Mutating a helical minibinder against a bacterial CaiB/BaiF family protein

The starting design is a 76-residue minibinder that lays its first two helices against a patch of loops on a bacterial CaiB/BaiF family protein. All structures here, and every reported gain, loss or tie, are computed rather than measured.

Target sequence: MTRAEFEAELRKLIQAFETGTGNERCVACVSCERCVDCTFCRNSKALQRCHYCVDTQRSSDSTHCRGCRDLIACSHCVASERCTQSSYLVRSVDCTGCTYCFGCVGLVRKDFHILNQPYDRGTYFKLTAKLMRELGLSAGTGAEPAAAAPSRSAAAQR

Starting binder: SILAMLRSVAAEFDKFSDEIVREGIDFFKEMEAESAGSPEGEILRRFIAILNDALASGGDRAAQKKPMEEFIRELQ

This is the structural model for those sequences.
């Protein structure tokens, strides 16, 4: 190995180190930084064990979340923050063990709530579909889940 | 980058169940829709086609991986 070859290889290593994103064990992730054990995530930062997350940060053990931050063990959440063990939250904050909550704050083990008020399932989806469009949250979201599970409602109806 | 992302998919492809491949296709379709009309969108469209062909062919992952690797080499 010549001096020139040695210097060139060392320069490559230095440059790769200086431009590193801090990602570890990630597959199919793009535009992510400081993510660990994540798959299929994009435009996200400081995720751990997350999958199919977009524009999400400082979250762990979460899947199919978009525009979220500070989540733990959540799935299918949109524009929510500081939520734990929850799913299908939209624009919600500080919720724990909740499912199908829209614009909710500080709820524990509730479902089908809008602005902290309870609704039946049919009314919930009708009202939230309208809210999703009015708030601009429905564009570019995934399709509705198979008939057995109403779990991918990011494109909710009025 | 998109190229680095595609390389990671190809490298781990033999570990993916068909369900993971289908969810990956949905992930790439969403990205492709946001990149419609761009070179990135065309790259994603072509990669999605390769994944769909893999699911339809039913062969082993090693054989299905070859078209992915060839496509990635074409990109640089």
């Amino acid at each position: 190995m010549t001096r020139a070859e040695f210097e060139a290889e060392l320069r490559k290593l230095i440059q790769a180190f200086e431009t590193g994103t801090g990602n570890e064990r990630c597959v199919a992730c793009v535009s992510c930084e400081r993510c660990v054990d994540c798959t299929f995530c994009r435009n996200s930062k400081a995720l751990q064990r997350c999958h199919y997350c977009v524009d999400t940060q400082r979250s762990s053990d979460s899947t199919h979340c978009r525009g979220c931050r500070d989540l733990i063990a959540c799935s299918h959440c949109v524009a929510s923050e500081r939520c734990t063990q929850s799913s299908y939250l939209v624009r919600s904050v500080d919720c724990t063990g909740c499912t199908y909550c829209f614009g909710c704050v500080g709820l524990v083990r509730k479902d089908f709530h809008i602005l902290n008020q309870p609704y039946d399932r049919g009314t919930y989806f009708k009202l939230t579909a309208k809210l999703m469009r009015e708030l601009g949250l429905s564009a570019g979201t995934g399709a509705e889940p198979a008939a057995a599970a109403p779990s991918r409602s990011a494109a909710a109806q009025r | 980058s998109i190229l680095a992302m595609l390389r990671s998919v190809a490298a781990e492809f033999d570990k993916f169940s068909d369900e993971i491949v289908r969810e990956g296709i949905d992930f790439f379709k969403e990205m492709e829709a946001e990149s419609a009309g761009s070179p990135e969108g065309e790259i994603l469209r072509r990669f999605i086609a390769i994944l769909n062909d893999a699911l339809a062919s039913g062969g082993d992952r090693a054989a299905q991986k070859k078209p992915m690797e060839e496509f990635i080499r074409e990109l640089q």

Binder helix 1 runs along target residues V27 to V30. Binder F16, F27 and F28 gather around target F40, while the glutamates of helix 2 reach target Y52, R42 and R66. All mutations are in the binder, and each variant is built on and compared with the best design so far, the reference.

The first variant combines S8V, F16Y and I20M. S8 packs on target V27 and hydrogen-bonds to the A28 backbone, F16 rests on target F40, and I20 grazes F40 and Y52. Predicted binding is greatly diminished. No reliable pose emerges, so the cause cannot be traced to one mutation.

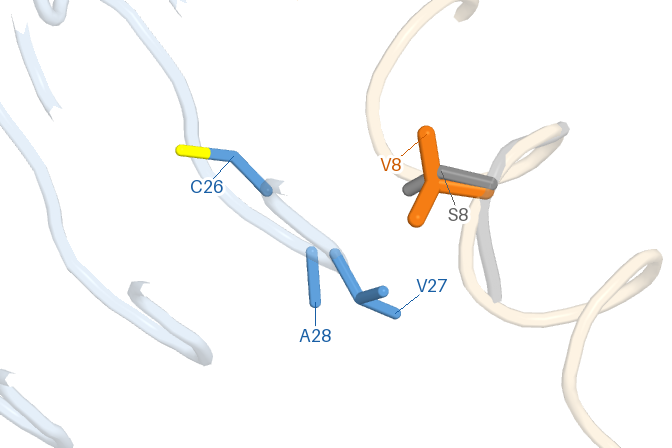
S8V laid onto the reference pose by target C26, V27 and A28, with the old side chain gray, the new one orange and target residues blue. In every panel, a dashed line is a polar contact in that particular model; the text follows the consensus of the predictions, so the two can differ.

Next come M31L, L44Y and A62V. M31 touches target V30 and R42, while the other two make no lasting contact. With these adopted, the target is predicted to be held more tightly, and this becomes the reference. L31 keeps R42, and Y44 and V62 stay off the interface. Target Y52 loses its hydrogen bond to binder E23 but gains one from E30, plus packing from D26. Helix 2 may be seated better, though no mutation is isolated.

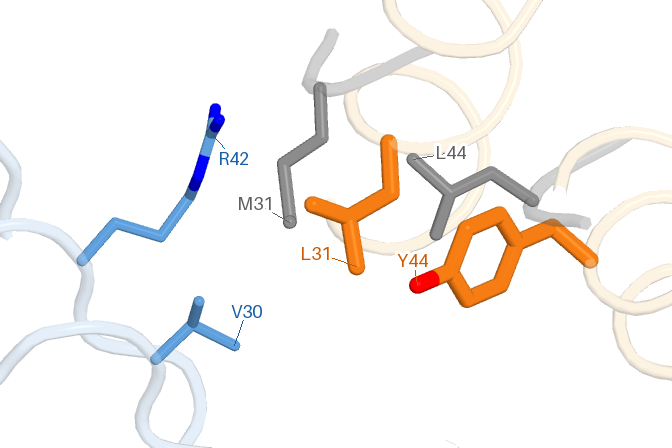
M31L and L44Y, with target V30 and R42.

S8N, F16Y and E34A alter the contacts with target V27 and A28, the packing on F40 and a salt bridge to R42, respectively. The modelled hold on the target is far weaker, with no dependable pose. Alanine cannot pair with arginine, which may contribute.

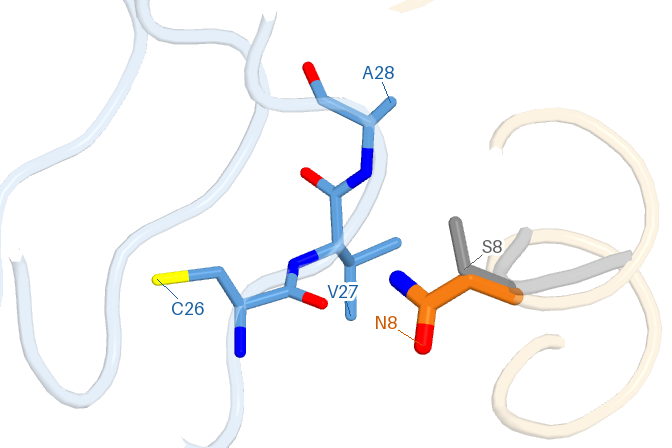
S8N laid onto the reference pose by target C26, V27 and A28.

Another variant carries S8E, I20L and F28K. S8 again sits at target V27 and A28, while I20 and F28 only brush target F40, with I20 also near H51. The set is expected to weaken the complex severely, and no convincing placement is found. Lysine in place of an aromatic ring could disturb the binder's own packing.

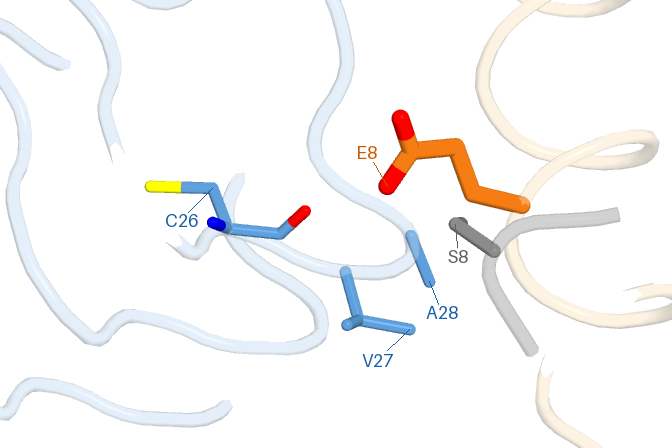
S8E with target C26, V27 and A28.

S8W comes with E23L and F27V. Besides S8's contacts, this affects E23, on target F40 and H64, and F27, which spans target A28, F40, R42 and Y52. The variant is a much weaker predicted binder, without a settled pose. Valine probably cannot fill the ring's space, though the bulky tryptophan is also a suspect.

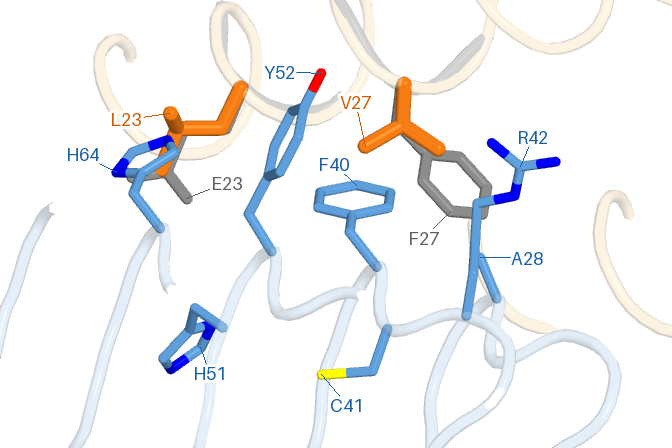
F27V and E23L laid onto the reference pose, with target residues including A28, F40, R42 and Y52.

D26Y, E30K and E34I replace three acids. D26 and E30 hydrogen-bond to target Y52, and E30 and E34 form salt bridges with target R42. Computed binding is sharply diminished, and the pose becomes uncertain. Removing negative charge and adding a lysine beside an arginine plausibly turns attraction into repulsion.

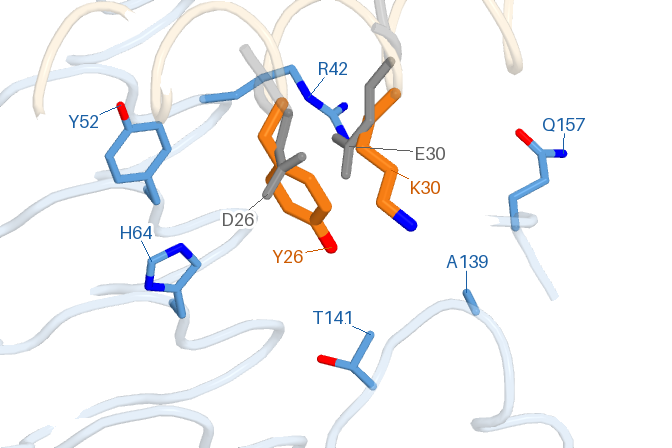
E30K and D26Y, with target residues including R42, Y52 and H64.

E23M is tried alone, at a glutamate lying against target F40 and H64. With it, the target should be held more tightly according to the prediction, so it joins the reference. M23 packs on target H51, Y52 and T63, while binder V9 and I20 settle on target F40 and F16 reaches T39. A flexible, uncharged side chain likely suits these rings better than a partly buried charge.

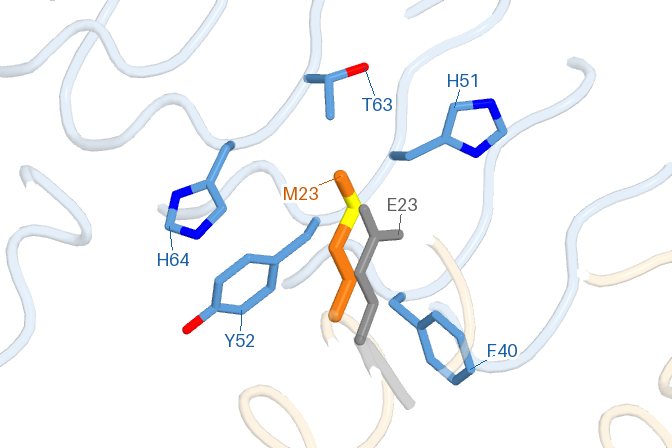
E23M with target F40, H51, Y52, T63 and H64.

V9I, I20G and M23A follow. V9 and I20 both contact target F40, I20 also meets H51, and M23 covers H51, Y52 and T63. In this variant the predicted hold is weaker. I9 shifts to target A28, G20 hardly reaches F40, and A23 retains only Y52. Lost nonpolar surface is a likely cause.

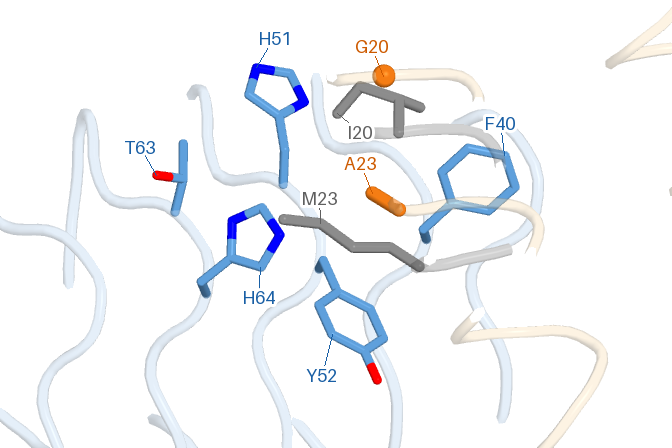
M23A and I20G with target F40, H51, Y52, T63 and H64.

I20D changes only the isoleucine lying on target F40 and H51. It is expected to weaken the complex. D20 just skims F40, and binder F16 leaves target T39. A short, charged side chain seems a poor partner for this aromatic surface.

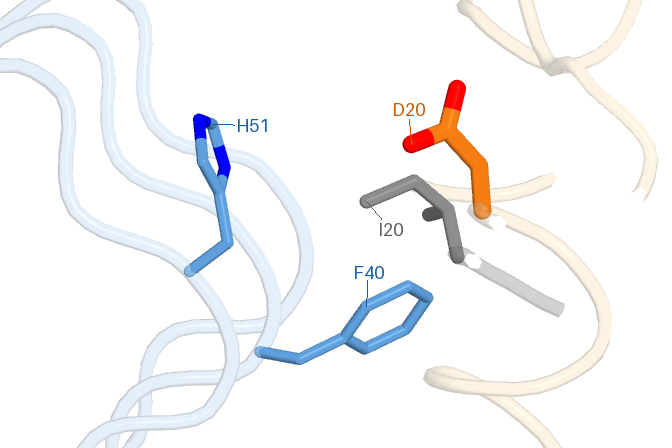
I20D with target F40 and H51.

E12K, F27Y and L31A are combined next. E12 touches target V27, F27 contacts target A28, V30, F40, R42 and Y52, and L31 leans on R42. This is a weaker predicted binder than the reference. K12 keeps V27, and Y27 adds a hydrogen bond to the A28 backbone but loses V30 and R42. A31 scarcely reaches R42, so thinner packing around that arginine may be the cost.

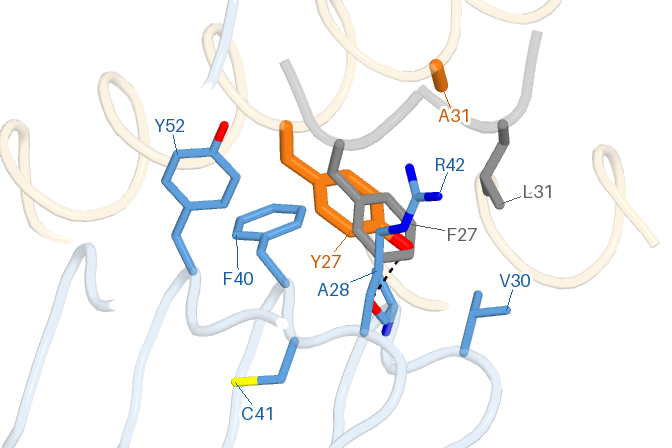
F27Y and L31A, with target residues including A28, V30, F40 and R42.

G24M adds a side chain where glycine only just meets target F40. Modelled binding is greatly diminished, and no trustworthy pose remains. The glycine probably leaves room that the target's ring needs.

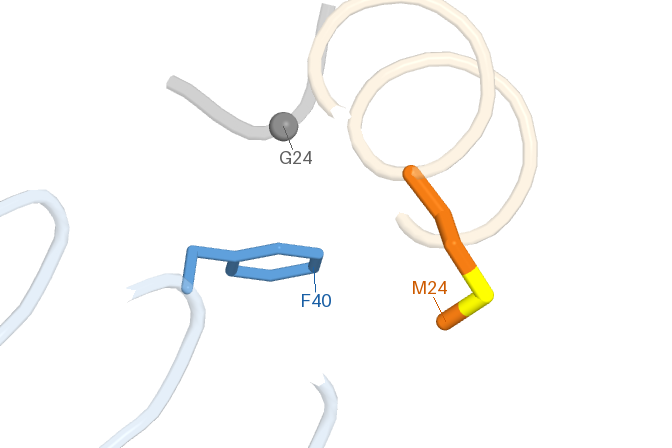
G24M with target F40.

Then come S8Q, K29Q and E30D. In the current reference, S8 only brushes target V27 and A28, K29 has no steady partner, and E30 engages target R42, R66 and Y52. Adopting all three is predicted to hold the target more tightly, and they are carried forward. Q8 packs on V27 and hydrogen-bonds to the A28 backbone. D30 keeps Y52 and R66 but gives up R42, and Q29 stays clear of the target. Glutamine's longer reach may help, but the credit belongs to the set.

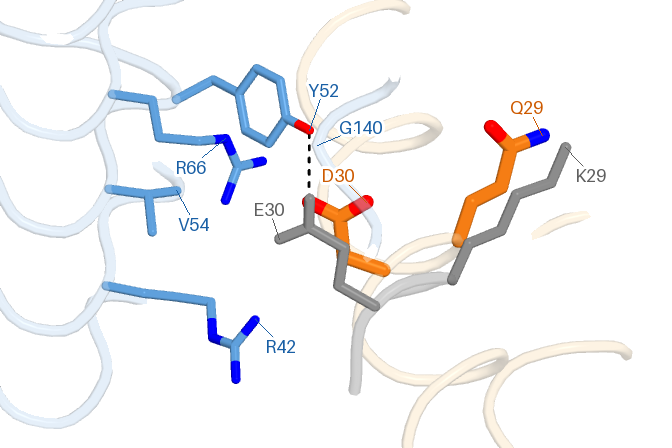
E30D and K29Q, with target residues including R42, Y52 and R66.

F27Y is now tested by itself, on the ring that contacts target A28, F40, R42 and Y52. The predicted hold is essentially unchanged, so F27 stays. Y27 keeps those partners and adds a hydrogen bond to the A28 backbone, which perhaps only repays the cost of burying a hydroxyl. This suggests the earlier loss owed more to E12K or L31A.

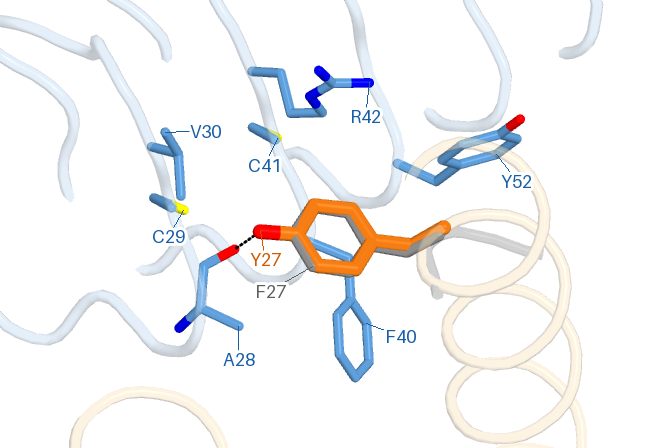
F27Y, with target residues including A28, F40, R42 and Y52.

M5L, I20F and D30G alter M5's contact with target A28, I20's with F40 and H51, and D30's with Y52 and R66. They are expected to weaken the complex. L5 adds target V30, F20 trades F40 for T39, and G30 loses both the hydrogen bond and the salt bridge. Those polar losses may matter most, though binder Q8, V9 and F16 also shed contacts.

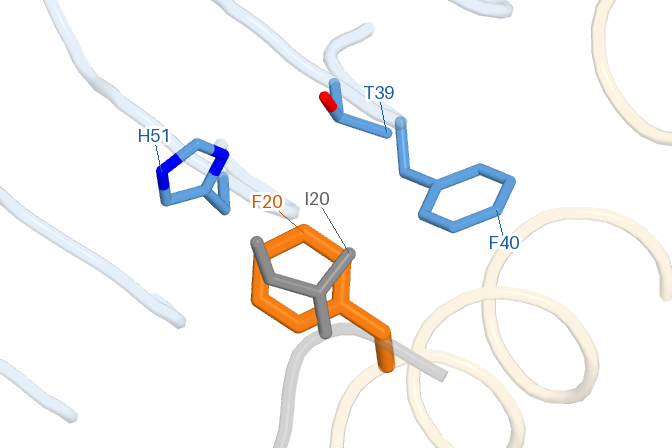
I20F with target T39, F40 and H51.

Q8S, F16Y and M23Q involve residues that sit, in turn, on target V27 and A28, on T39 and F40, and on H51, Y52 and T63. The variant is a weaker predicted binder. S8 lacks the backbone hydrogen bond, Y16 loses T39, and Q23 loses H51, so several small losses probably add up. A pose survives, showing that F16Y does not always abolish it.

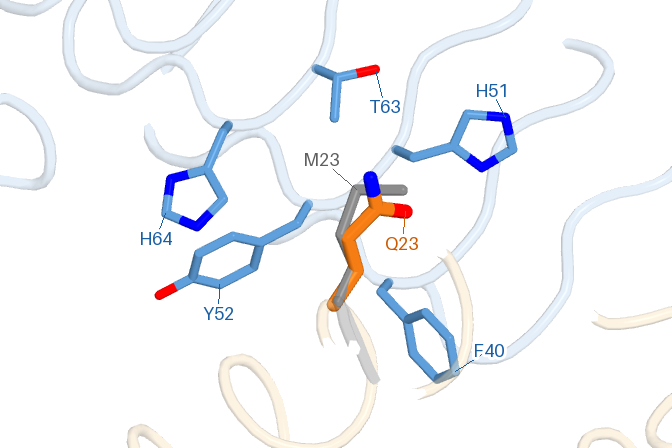
M23Q with target F40, H51, Y52, T63 and H64.

G24T puts threonine in place of the glycine that skims target F40. Predicted binding is heavily diminished, with no credible pose. Since even this modest side chain behaves like methionine, lack of space is the likely explanation.

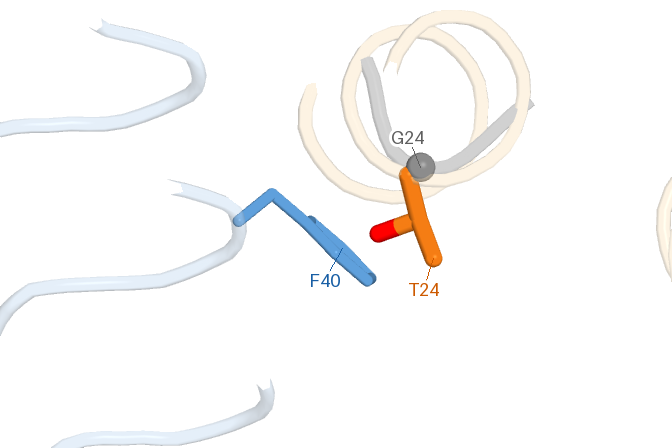
G24T laid onto the reference pose by target F40.

Q8E, I20L and M23S change the residues facing target V27 and A28, F40 and H51, and H51, Y52 and T63, respectively. With these, the target is predicted to be held about equally tightly, and the reference stands. E8 keeps the backbone hydrogen bond, L20 adds T39, and S23 only grazes F40 and Y52. The contacts do not explain why losing methionine costs so little. With E8 and L20 tolerated here, F28K looks the likelier cause of the earlier collapse.

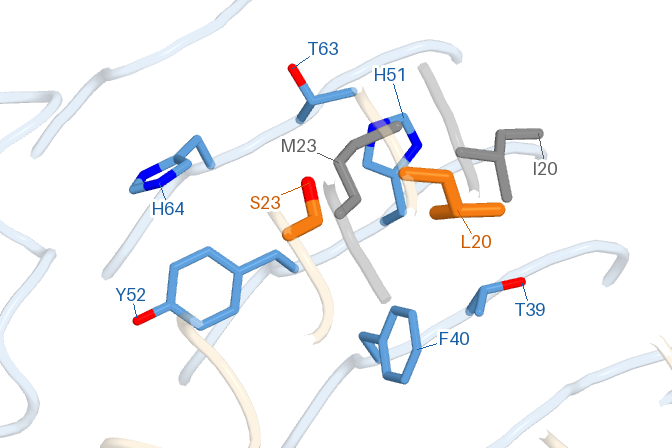
M23S and I20L, with target residues including T39, F40, H51 and Y52.

The best design carries S8Q, E23M, K29Q, E30D, M31L, L44Y and A62V. It has a confidently modelled interface and far better predicted binding than the start.

Final binder: SILAMLRQVAAEFDKFSDEIVRMGIDFFQDLEAESAGSPEGEIYRRFIAILNDALASGGDRVAQKKPMEEFIRELQ

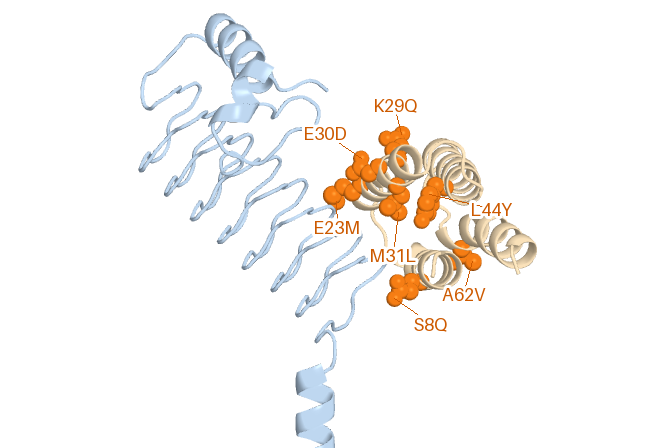
The final complex, with the target pale blue, the binder pale orange and the side chains that differ from the start as orange spheres.

For this target, the predictions favor nonpolar cover around its F40, supplied by binder V9, F16, I20, F27 and F28, with glycine at binder position 24. Position 27 accepts phenylalanine or tyrosine, and position 20 suits isoleucine or probably leucine. Methionine at 23 does better than glutamate against target H51, Y52 and T63, though it is not indispensable.

At the edges, they favor a long polar side chain at binder position 8 to reach the target's A28 backbone, an acid at 30 for target Y52 and R66, and L31 and E34 against target R42. They argue against side chains at 24 and aspartate at 20. Less certainly, since those mutations came in groups, they also disfavor shrinking F27, charging position 28 or stripping the acids that face the target's arginines.